Nanobody variants against the small subunit of acetolactate synthase

The surface covered by this nanobody lay on the acetolactate synthase small subunit from Bacillales. It consisted of a stretch of beta sheet carrying both nonpolar and polar side chains, bordered by loops and helices. All structures and binding effects described here were computed, and none was measured.

Target sequence: MTKRVVTALVQNQNGIFTRLMGMFHKHQYRIESLAVAVAYPELKDVSKMSVILEVEDDHKFLQLVKQVNKQVDVLFVTEVTDELFIERELALMKKFLV

Starting nanobody sequence: EVQLVESGGGLVQAGGSLRLSCAASGFTFSKSLMGWYRQAPGKQRVVVASISNFGNKFYPDSVKGRFTISRDNAKNTVYLQMNSLKPEDTAVYYCAKEDLLIPGIYHHWGQGTQVTVSS

A model of the two together, with the target as the first chain:
């Protein structure tokens, strides 16, 4: 029902993106959007991944975030549960792209 | 509106320490991804630390072990403890609110604080 964002900073090796997407699929989360880019221009092997999910159970979602944080190539992960904050960030992105 | 005000910069001898502070307002600080960047004259602004809302931290190799980022959500403040300073750490240091959804495209910046490390 509600939107949640998972943002992870990762070392881009060992199929990290496939492994993380597999975790989301295993828990049957509906992925609404996905963005991946080099996180810092000076650090070629470090990427930032942001995923918007539709979530019904916050407890299970937070357990998923903890499991993402345990992955060997994940440098850190954060989540946002505030839909108004997410909508504001999406509006800023839309302004940039148009 | 997002406001970030850095303080704590100054002149320090090599091997010394400084602690930078960044007072934040205009957004939900406790849910935000925060960072410190620096820019030396004629160079691009580069990351030196970031901290998630969970308190997870990231440092590039150039400062790892010497710099520590922290946050105090009750005071809406993010800190950078800089130890074992070197002349190459001389730069303007900026506090940043990191972009949540599009990596590396949108940051809100403070005005910066000068750090000068003399040999």
């Amino acid at each position: 029902m509600t939107k949640r964002v998972v943002t992870a900073l990762v070392q881009n090796q060992n199929g990290i993106f496939t492994r993380l997407m597999g975790m989301f699929h295993k828990h049957q989360y509906r992925i609404e959007s996905l963005a991946v880019a080099v996180a810092y221009p000076e650090l070629k092997d470090v990427s930032k991944m942001s995923v918007i999910l539709e979530v019904e159970d916050d407890h299970k979602f937070l357990q998923l975030v903890k499991q993402v944080n345990k992955q060997v190539d994940v440098l850190f992960v954060t989540e946002v549960t505030d839909e108004l904050f997410i909508e504001r960030e999406l509006a800023l992105m839309k302004k940039f792209l148009v | 509106e997002v406001q970030l005000v850095e303080s704590g910069g100054g002149l320090v001898q090599a091997g010394g320490s400084l602690r930078l502070s960044c007072a934040a307002s205009g957004f939900t600080f406790s849910k935000s991804l925060m960072g410190w960047y620096r820019q030396a004259p004629g160079k691009q602004r580069v990351v030196v630390a970031s901290i998630s809302n969970f308190g997870n931290k990231f440092y590039p190799d150039s400062v790892k072990g010497r710099f520590t980022i922290s946050r105090d959500n009750a005071k809406n403040t993010v800190y950078l403890q800089m130890n074992s300073l070197k002349p190459e750490d001389t730069a303007v240091y900026y506090c940043a609110k990191e972009d949540l959804l599009i990596p590396g495209i949108y940051h809100h910046w403070g005005q910066g604080t000068q750090v000068t490390v003399s040999s």

Residues are numbered sequentially along each chain, without an antibody numbering scheme. At the start, the binder's CDR2 gathered around target Phe76, and its framework met target Tyr40 and Glu42. CDR3 reached from the sheet to the helix bearing target Phe85, Glu89 and Met93. Each mutant was built on and compared with the reference, the best design up to that point, beginning with this one.

N53Q with I105N had no predicted effect on binding. Binder Gln53 kept the hydrogen bond to target Thr78 and added one to the backbone of Glu79. Binder Ile105 had rested against target Phe96, whereas the polar asparagine only grazed target Pro41. A gain and a loss may have cancelled.

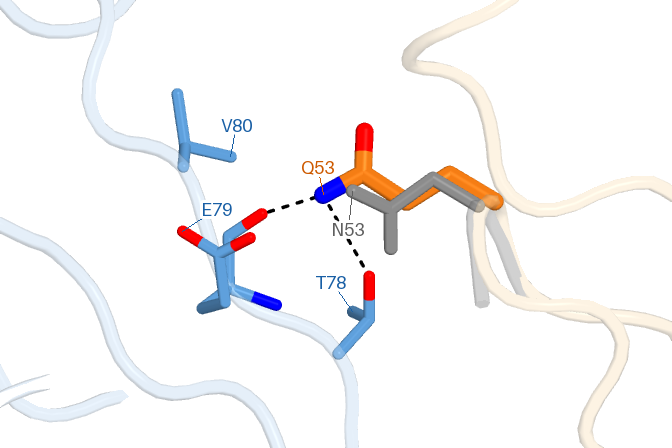
N53Q beside target Thr78, Glu79 and Val80, with the old side chain gray, the new one orange and target residues blue. In every panel, a dashed line is a polar contact in that particular model; only those that persist from model to model count as bonds in the text.

Under I102W and H108W, modelled binding was preserved. Tryptophan at binder position 102 lay against target Met93 as isoleucine had, so the larger ring found no new partner. Position 108 made no lasting contact with either side chain. A salt bridge appeared between binder Glu98 and target Lys48, without net benefit.

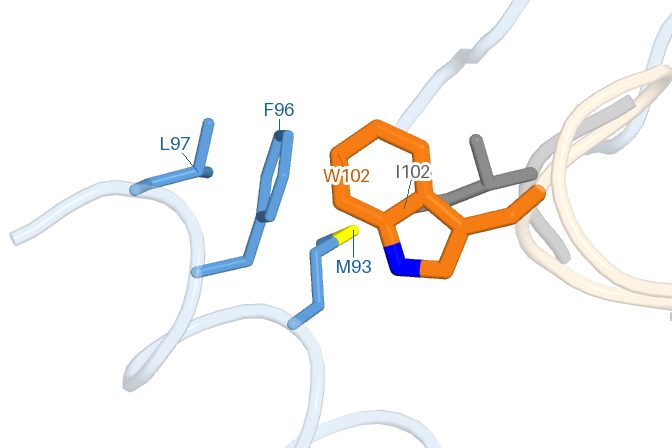
I102W near target Met93, Phe96 and Leu97.

The loop replacements S52Y and D99E left predicted binding as it was. Binder Tyr52 met target Phe76 as serine had. Binder Glu99 retained the backbone hydrogen bond to target Lys48, but also kept a negative charge near target Glu89. Elsewhere, CDR1 gained contacts with target Asp82 and Phe85, while CDR2 lost those with Val65 and Asn69.

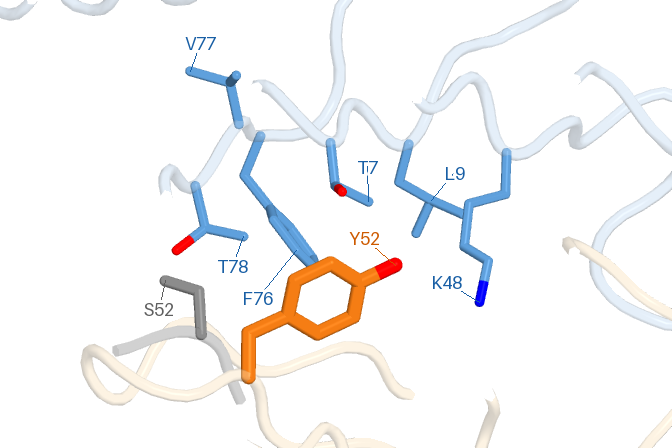
S52Y with target Thr7, Leu9, Phe76 and Thr78.

When L100V and L101F were introduced, the computed verdict was no change. Binder Val100 lost target Val80 but kept the hydrogen bonds to Thr7 and Ser50, which used the binder's backbone. Binder Phe101 held leucine's contacts with target Val5, Ile52, Glu89 and Leu90 and added Ile86 and Met93. Covering more of this largely nonpolar patch brought no overall advantage in this pair.

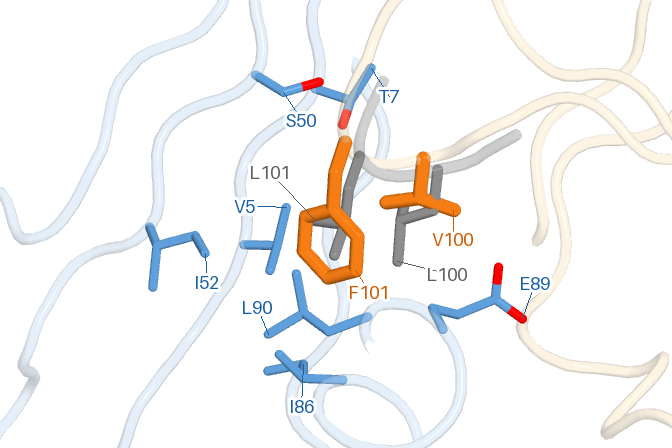
L100V and L101F among target Val5, Thr7, Ile52, Glu89 and Leu90.

The model suggested that L101M did not affect recognition of the target. Methionine, flexible and similarly nonpolar, stayed against target Val5, Ile52 and Leu90 and exchanged Glu89 for Met93. It seemed to do much the same job as leucine.

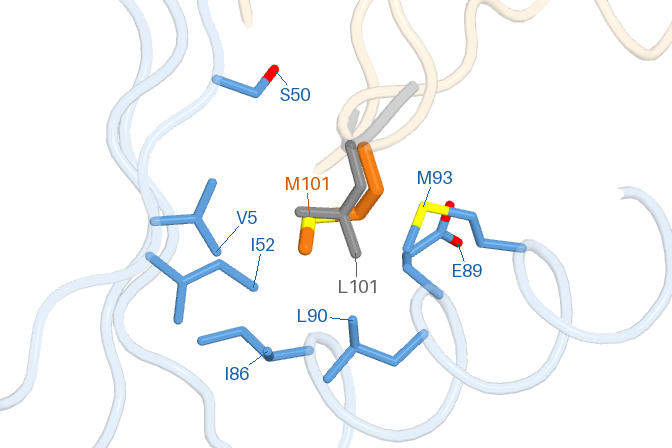
L101M among target Val5, Ile52, Leu90 and Met93.

The mutant carrying K97R and L101W was expected to bind about as well as the reference. Binder Lys97 had no stable partner, whereas arginine formed a salt bridge with target Glu89. Binder Trp101 left target Val5 and spread onto the target's Ala35, Ser50 and Met93. In this pose, position 101 apparently accepted hydrophobic side chains of quite different sizes.

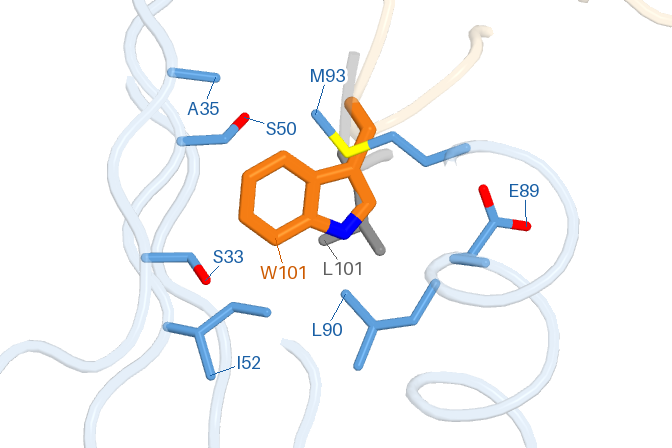
L101W with target Ala35, Ser50, Ile52, Glu89 and Met93.

Y106F was neutral in the prediction. Without its hydroxyl, the binder's ring went from resting on target Phe96 to only brushing it, and binder Leu101 lost target Ile52. Neither contact appeared decisive, and the starting design remained the reference.

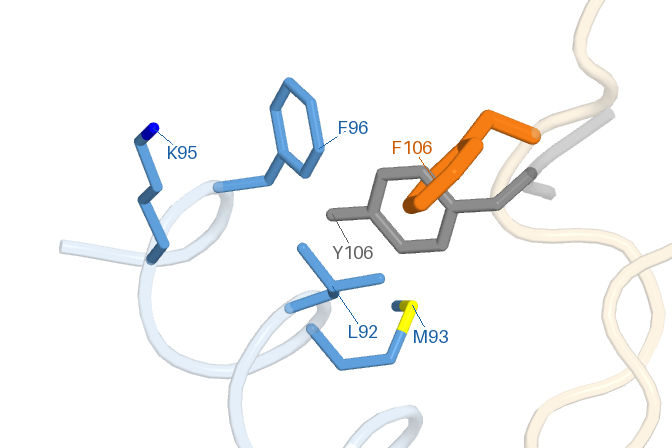
Y106F near target Leu92, Met93, Lys95 and Phe96.

Under L100W and P103S, predicted binding improved. The pose shifted. Binder Leu100 had touched target Val80 and Phe85 and made backbone hydrogen bonds to target Thr7 and Ser50. Tryptophan instead lay across the sheet on target Thr7, Leu9, Lys48 and Phe76. Binder Pro103 had sat against target Ala37 and Lys48, whereas serine lightly met Glu89 and Met93 on the helix.

The backbone hydrogen bond to target Lys48 passed from binder Asp99 to Leu101, which left target Val5 and Ile52. Removing proline's constraint may have let the loop settle differently, but the two replacements were not tested separately here. Both were carried forward in the new reference.

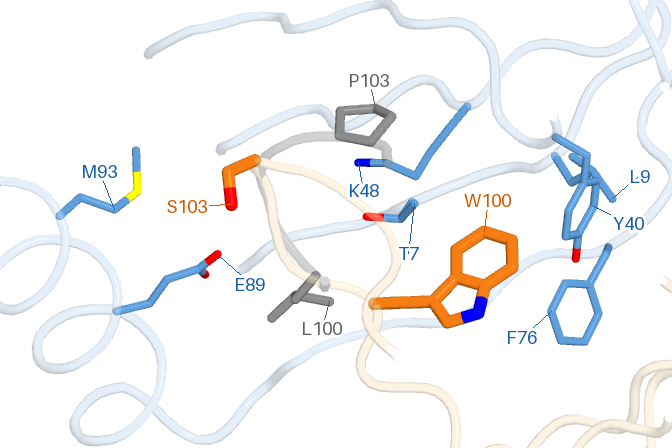
L100W and P103S with target Thr7, Leu9, Lys48, Phe76, Glu89 and Met93.

The CDR3 replacement L101H weakened modelled binding. Binder Leu101 now lay against target Phe85 and Glu89. Histidine kept those contacts and the backbone bond to target Lys48, and added a hydrogen bond to Glu89, while binder Ile105 lost its contact with target Lys48. These small changes did not clearly explain the decline.

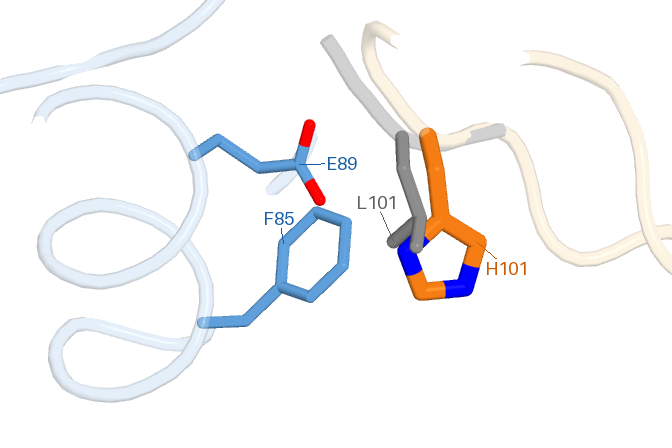
L101H beside target Phe85 and Glu89.

With S52R and E98L introduced, the computed verdict was severe impairment. In the reference, binder Ser52 sat against target Phe76, and binder Glu98 just reached target Tyr40. The mutant could not be placed reliably on the target, so its contacts were unknown. Crowding by the long, charged arginine was plausible, but loss of the glutamate could also have mattered.

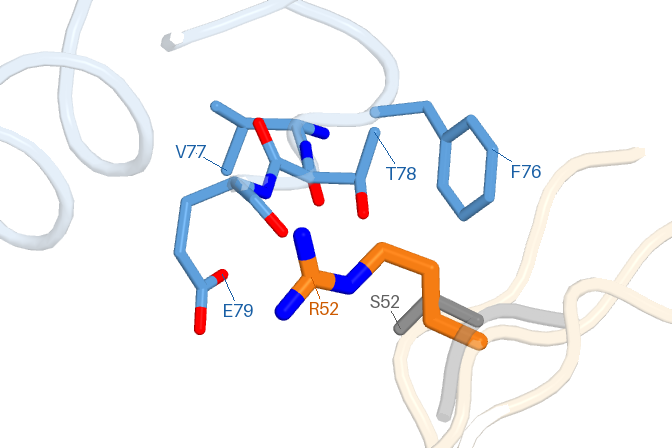
S52R laid onto the reference pose, near target Phe76, Val77, Thr78 and Glu79.

The model indicated that I102P with S103V hindered recognition. Binder Ile102 had touched target Ile52 and made backbone hydrogen bonds to Lys48 and Glu89. Proline lost these and simply leaned on target Glu89 and Met93, while binder Val103 made only glancing contact with target Ala37 and Lys48. Proline has no amide hydrogen and restricts the backbone, which could explain the result, although valine may have contributed.

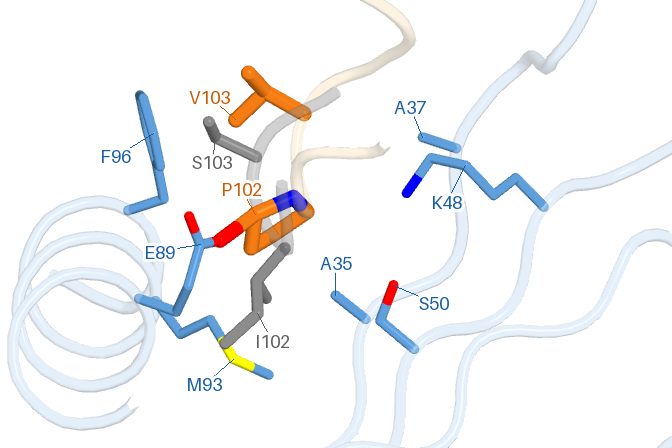
I102P and S103V with target Ala37, Lys48, Glu89 and Met93.

The mutant with I51T and F58Y was expected to bind worse. Binder position 51 lost its faint contact with target Phe76. Binder Tyr58 kept phenylalanine's contacts with target Leu9, Tyr40, Leu43 and Leu75, but also lost Phe76. A hydroxyl may have suited this mostly nonpolar patch poorly, or threonine may have altered the support for CDR2.

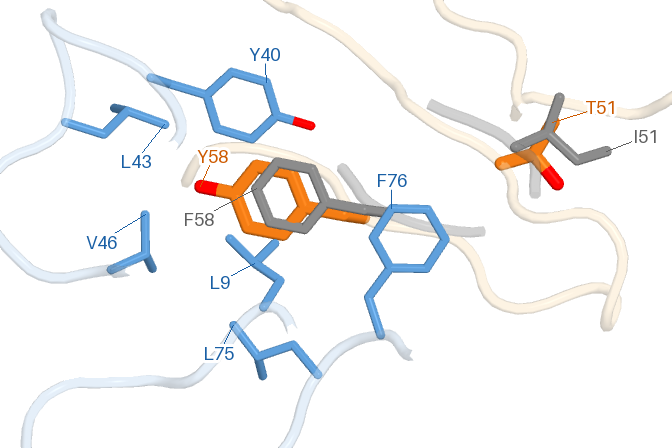
I51T and F58Y with target Leu9, Tyr40, Leu43, Leu75 and Phe76.

S52F with N56Y was predicted to be strongly unfavorable. Binder Ser52 and Asn56 had both adjoined target Phe76, with the asparagine hydrogen bonded to target Asn69. No dependable arrangement of the mutant complex emerged. Two added rings may have overfilled the space, though tyrosine at 52 had been tolerated in the earlier pose, so bulk there was not always harmful.

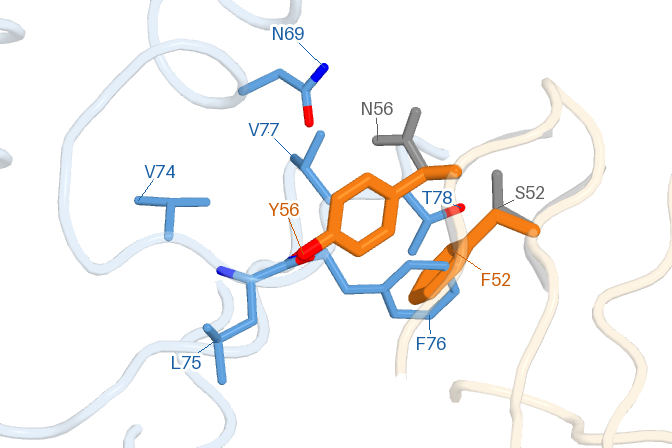
S52F and N56Y laid onto the reference pose, near target Asn69, Leu75 and Phe76.

Under F54K and F58L, computed binding improved. The pose shifted again. Binder Phe54 had rested on target Glu79, whereas lysine hydrogen bonded to the backbone of target Asn69 and Val74, whose carbonyl oxygens are natural partners for its amino group. Binder Leu58 kept target Leu9, Leu43 and Leu75, gave up Tyr40 and Phe76, and gained target Val46, making its partners wholly aliphatic.

Binder Ser50 also gained a hydrogen bond to target Tyr40, while binder Val47 and Asn56 lost theirs to target Glu42 and Asn69, respectively. The credit could not be divided between the replacements, and both entered the reference.

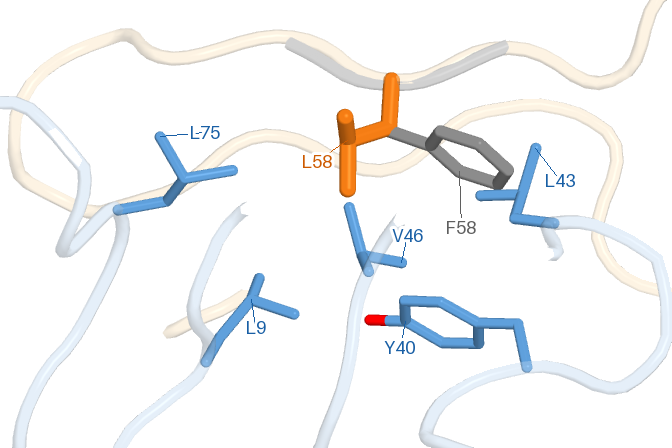
F58L with the old binder laid onto the new pose, among target Leu9, Tyr40, Leu43, Val46 and Leu75.

Repeated on this reference, the CDR3 replacement L101H left predicted binding as it was. Histidine preserved leucine's contacts with target Phe85 and Glu89 and its backbone bond to Lys48. Binder Asn56 gained a hydrogen bond to the backbone of target Leu75. The earlier penalty thus seemed to depend on the rest of the design, and leucine stayed.

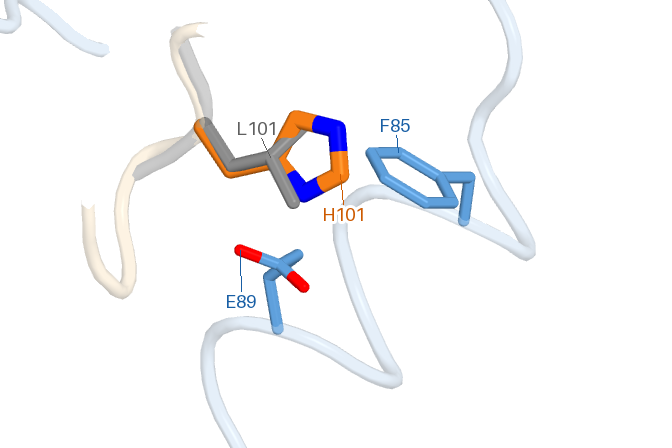
L101H with target Phe85 and Glu89.

When W100L was introduced, the computed verdict was improvement. Leucine kept target Thr7, Lys48 and Phe76 and gave up tryptophan's contacts with Ala8, Leu9, Ala39 and Tyr40. Binder Leu33 now reached target Leu9, binder Ile102 met target Ser50, and binder Asn56 bonded to the backbone of target Leu75. The smaller side chain may have let its neighbors seat more closely. This mutant became the reference, restoring the starting residue at 100 while retaining Ser103.

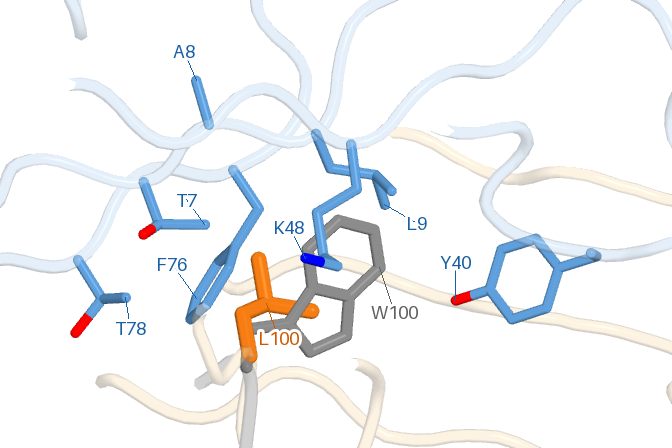
W100L with target Thr7, Leu9, Tyr40, Lys48 and Phe76.

The model suggested that L58Y hindered recognition of the target. Tyrosine retained leucine's contacts with target Leu43, Val46 and Leu75 and added a hydrogen bond to Gln11, so lost contacts were not the explanation. Fitting a larger, more polar side chain against that aliphatic patch may have cost more than the bond returned, consistent with the earlier mutant containing Tyr58.

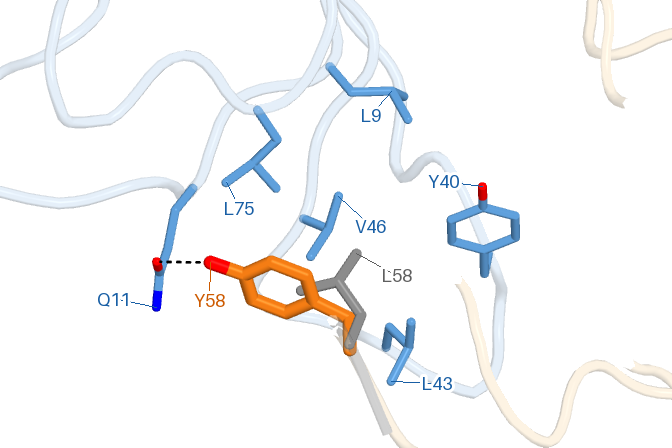
L58Y among target Gln11, Leu43, Val46 and Leu75.

The mutant with L33Y and I102Y was expected to bind less well. Binder Tyr33 touched target Leu9 and Phe76 as leucine had. Binder Ile102 had sat between sheet and helix, against target Val5, Ser50, Ile52, Glu89, Leu90 and Met93. Tyrosine reached toward target Ala35 and hydrogen bonded to target Ser33, but lost Val5, Leu90 and Glu89, including the backbone bond to the last. A poor fit at 102 seemed likely, though it was not isolated.

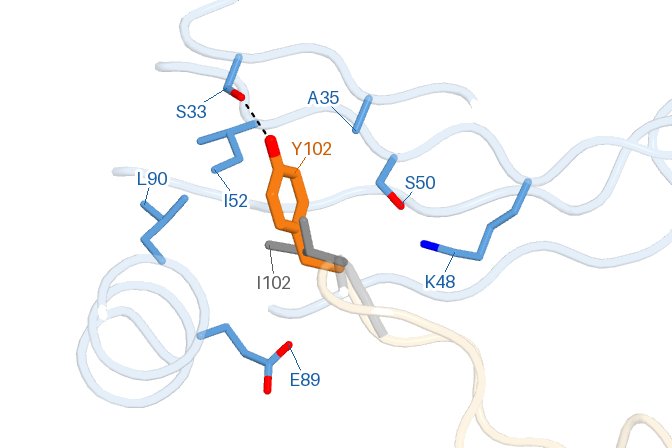
I102Y with target Ser33, Ala35, Ile52, Glu89 and Leu90.

I105V had no predicted effect. The shorter binder side chain exchanged target Ala39 and Tyr40 for Lys48, and binder Ser103 gained a hydrogen bond to target Glu89. Either branched residue seemed adequate, and isoleucine stayed.

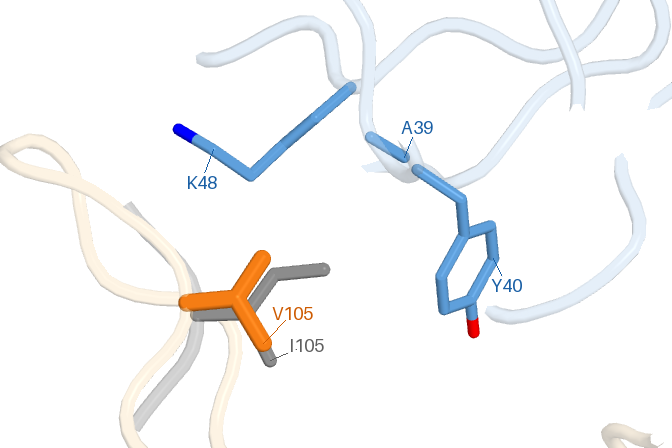
I105V near target Ala39, Tyr40 and Lys48.

The best design overall was the reference produced by W100L. It differed from the start by F54K, F58L and P103S, was predicted to bind far better, and had a confidently modelled interface.

Final nanobody sequence: EVQLVESGGGLVQAGGSLRLSCAASGFTFSKSLMGWYRQAPGKQRVVVASISNKGNKLYPDSVKGRFTISRDNAKNTVYLQMNSLKPEDTAVYYCAKEDLLISGIYHHWGQGTQVTVSS

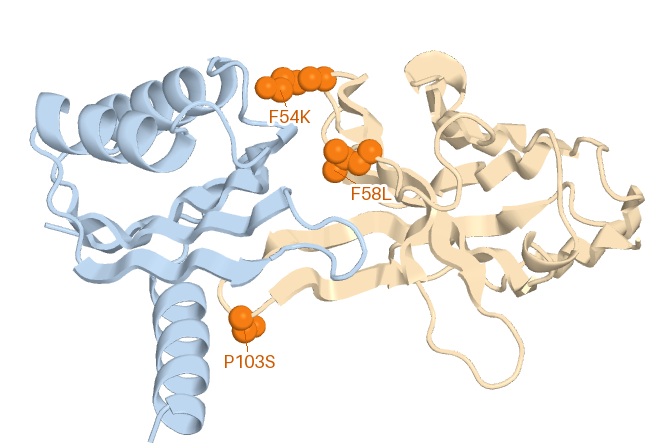
The whole final complex, with the target pale blue, the binder pale orange and side chains that differ from the start as orange spheres.

Against this target, the predictions favored medium-sized aliphatic side chains supported by hydrogen bonds involving the backbone. In CDR3, that meant Leu100 against target Thr7, Lys48 and Phe76, Leu101 against the helix, and Ile102 between helix and sheet. The backbone of binder residues 101 to 103, with serine at 103, bonded to target Lys48 and Glu89. In CDR2, the favored combination placed Leu58 on target Leu43, Val46 and Leu75, with Lys54 and the small polar Ser52 and Asn56 bonding to the target's backbone. Binder Leu33 covered target Leu9 and Phe76, and position 105 accepted isoleucine or valine.

The predictions disfavored tyrosine at binder position 58 and, in the final pose, tryptophan at 100, while histidine at 101 was neutral at best. Paired replacements also argued, less directly, against proline or tyrosine at 102 and against bulky residues at 52 and 56 once the pose had shifted. An extra hydrogen bond or a broader ring was not enough by itself to improve predicted binding.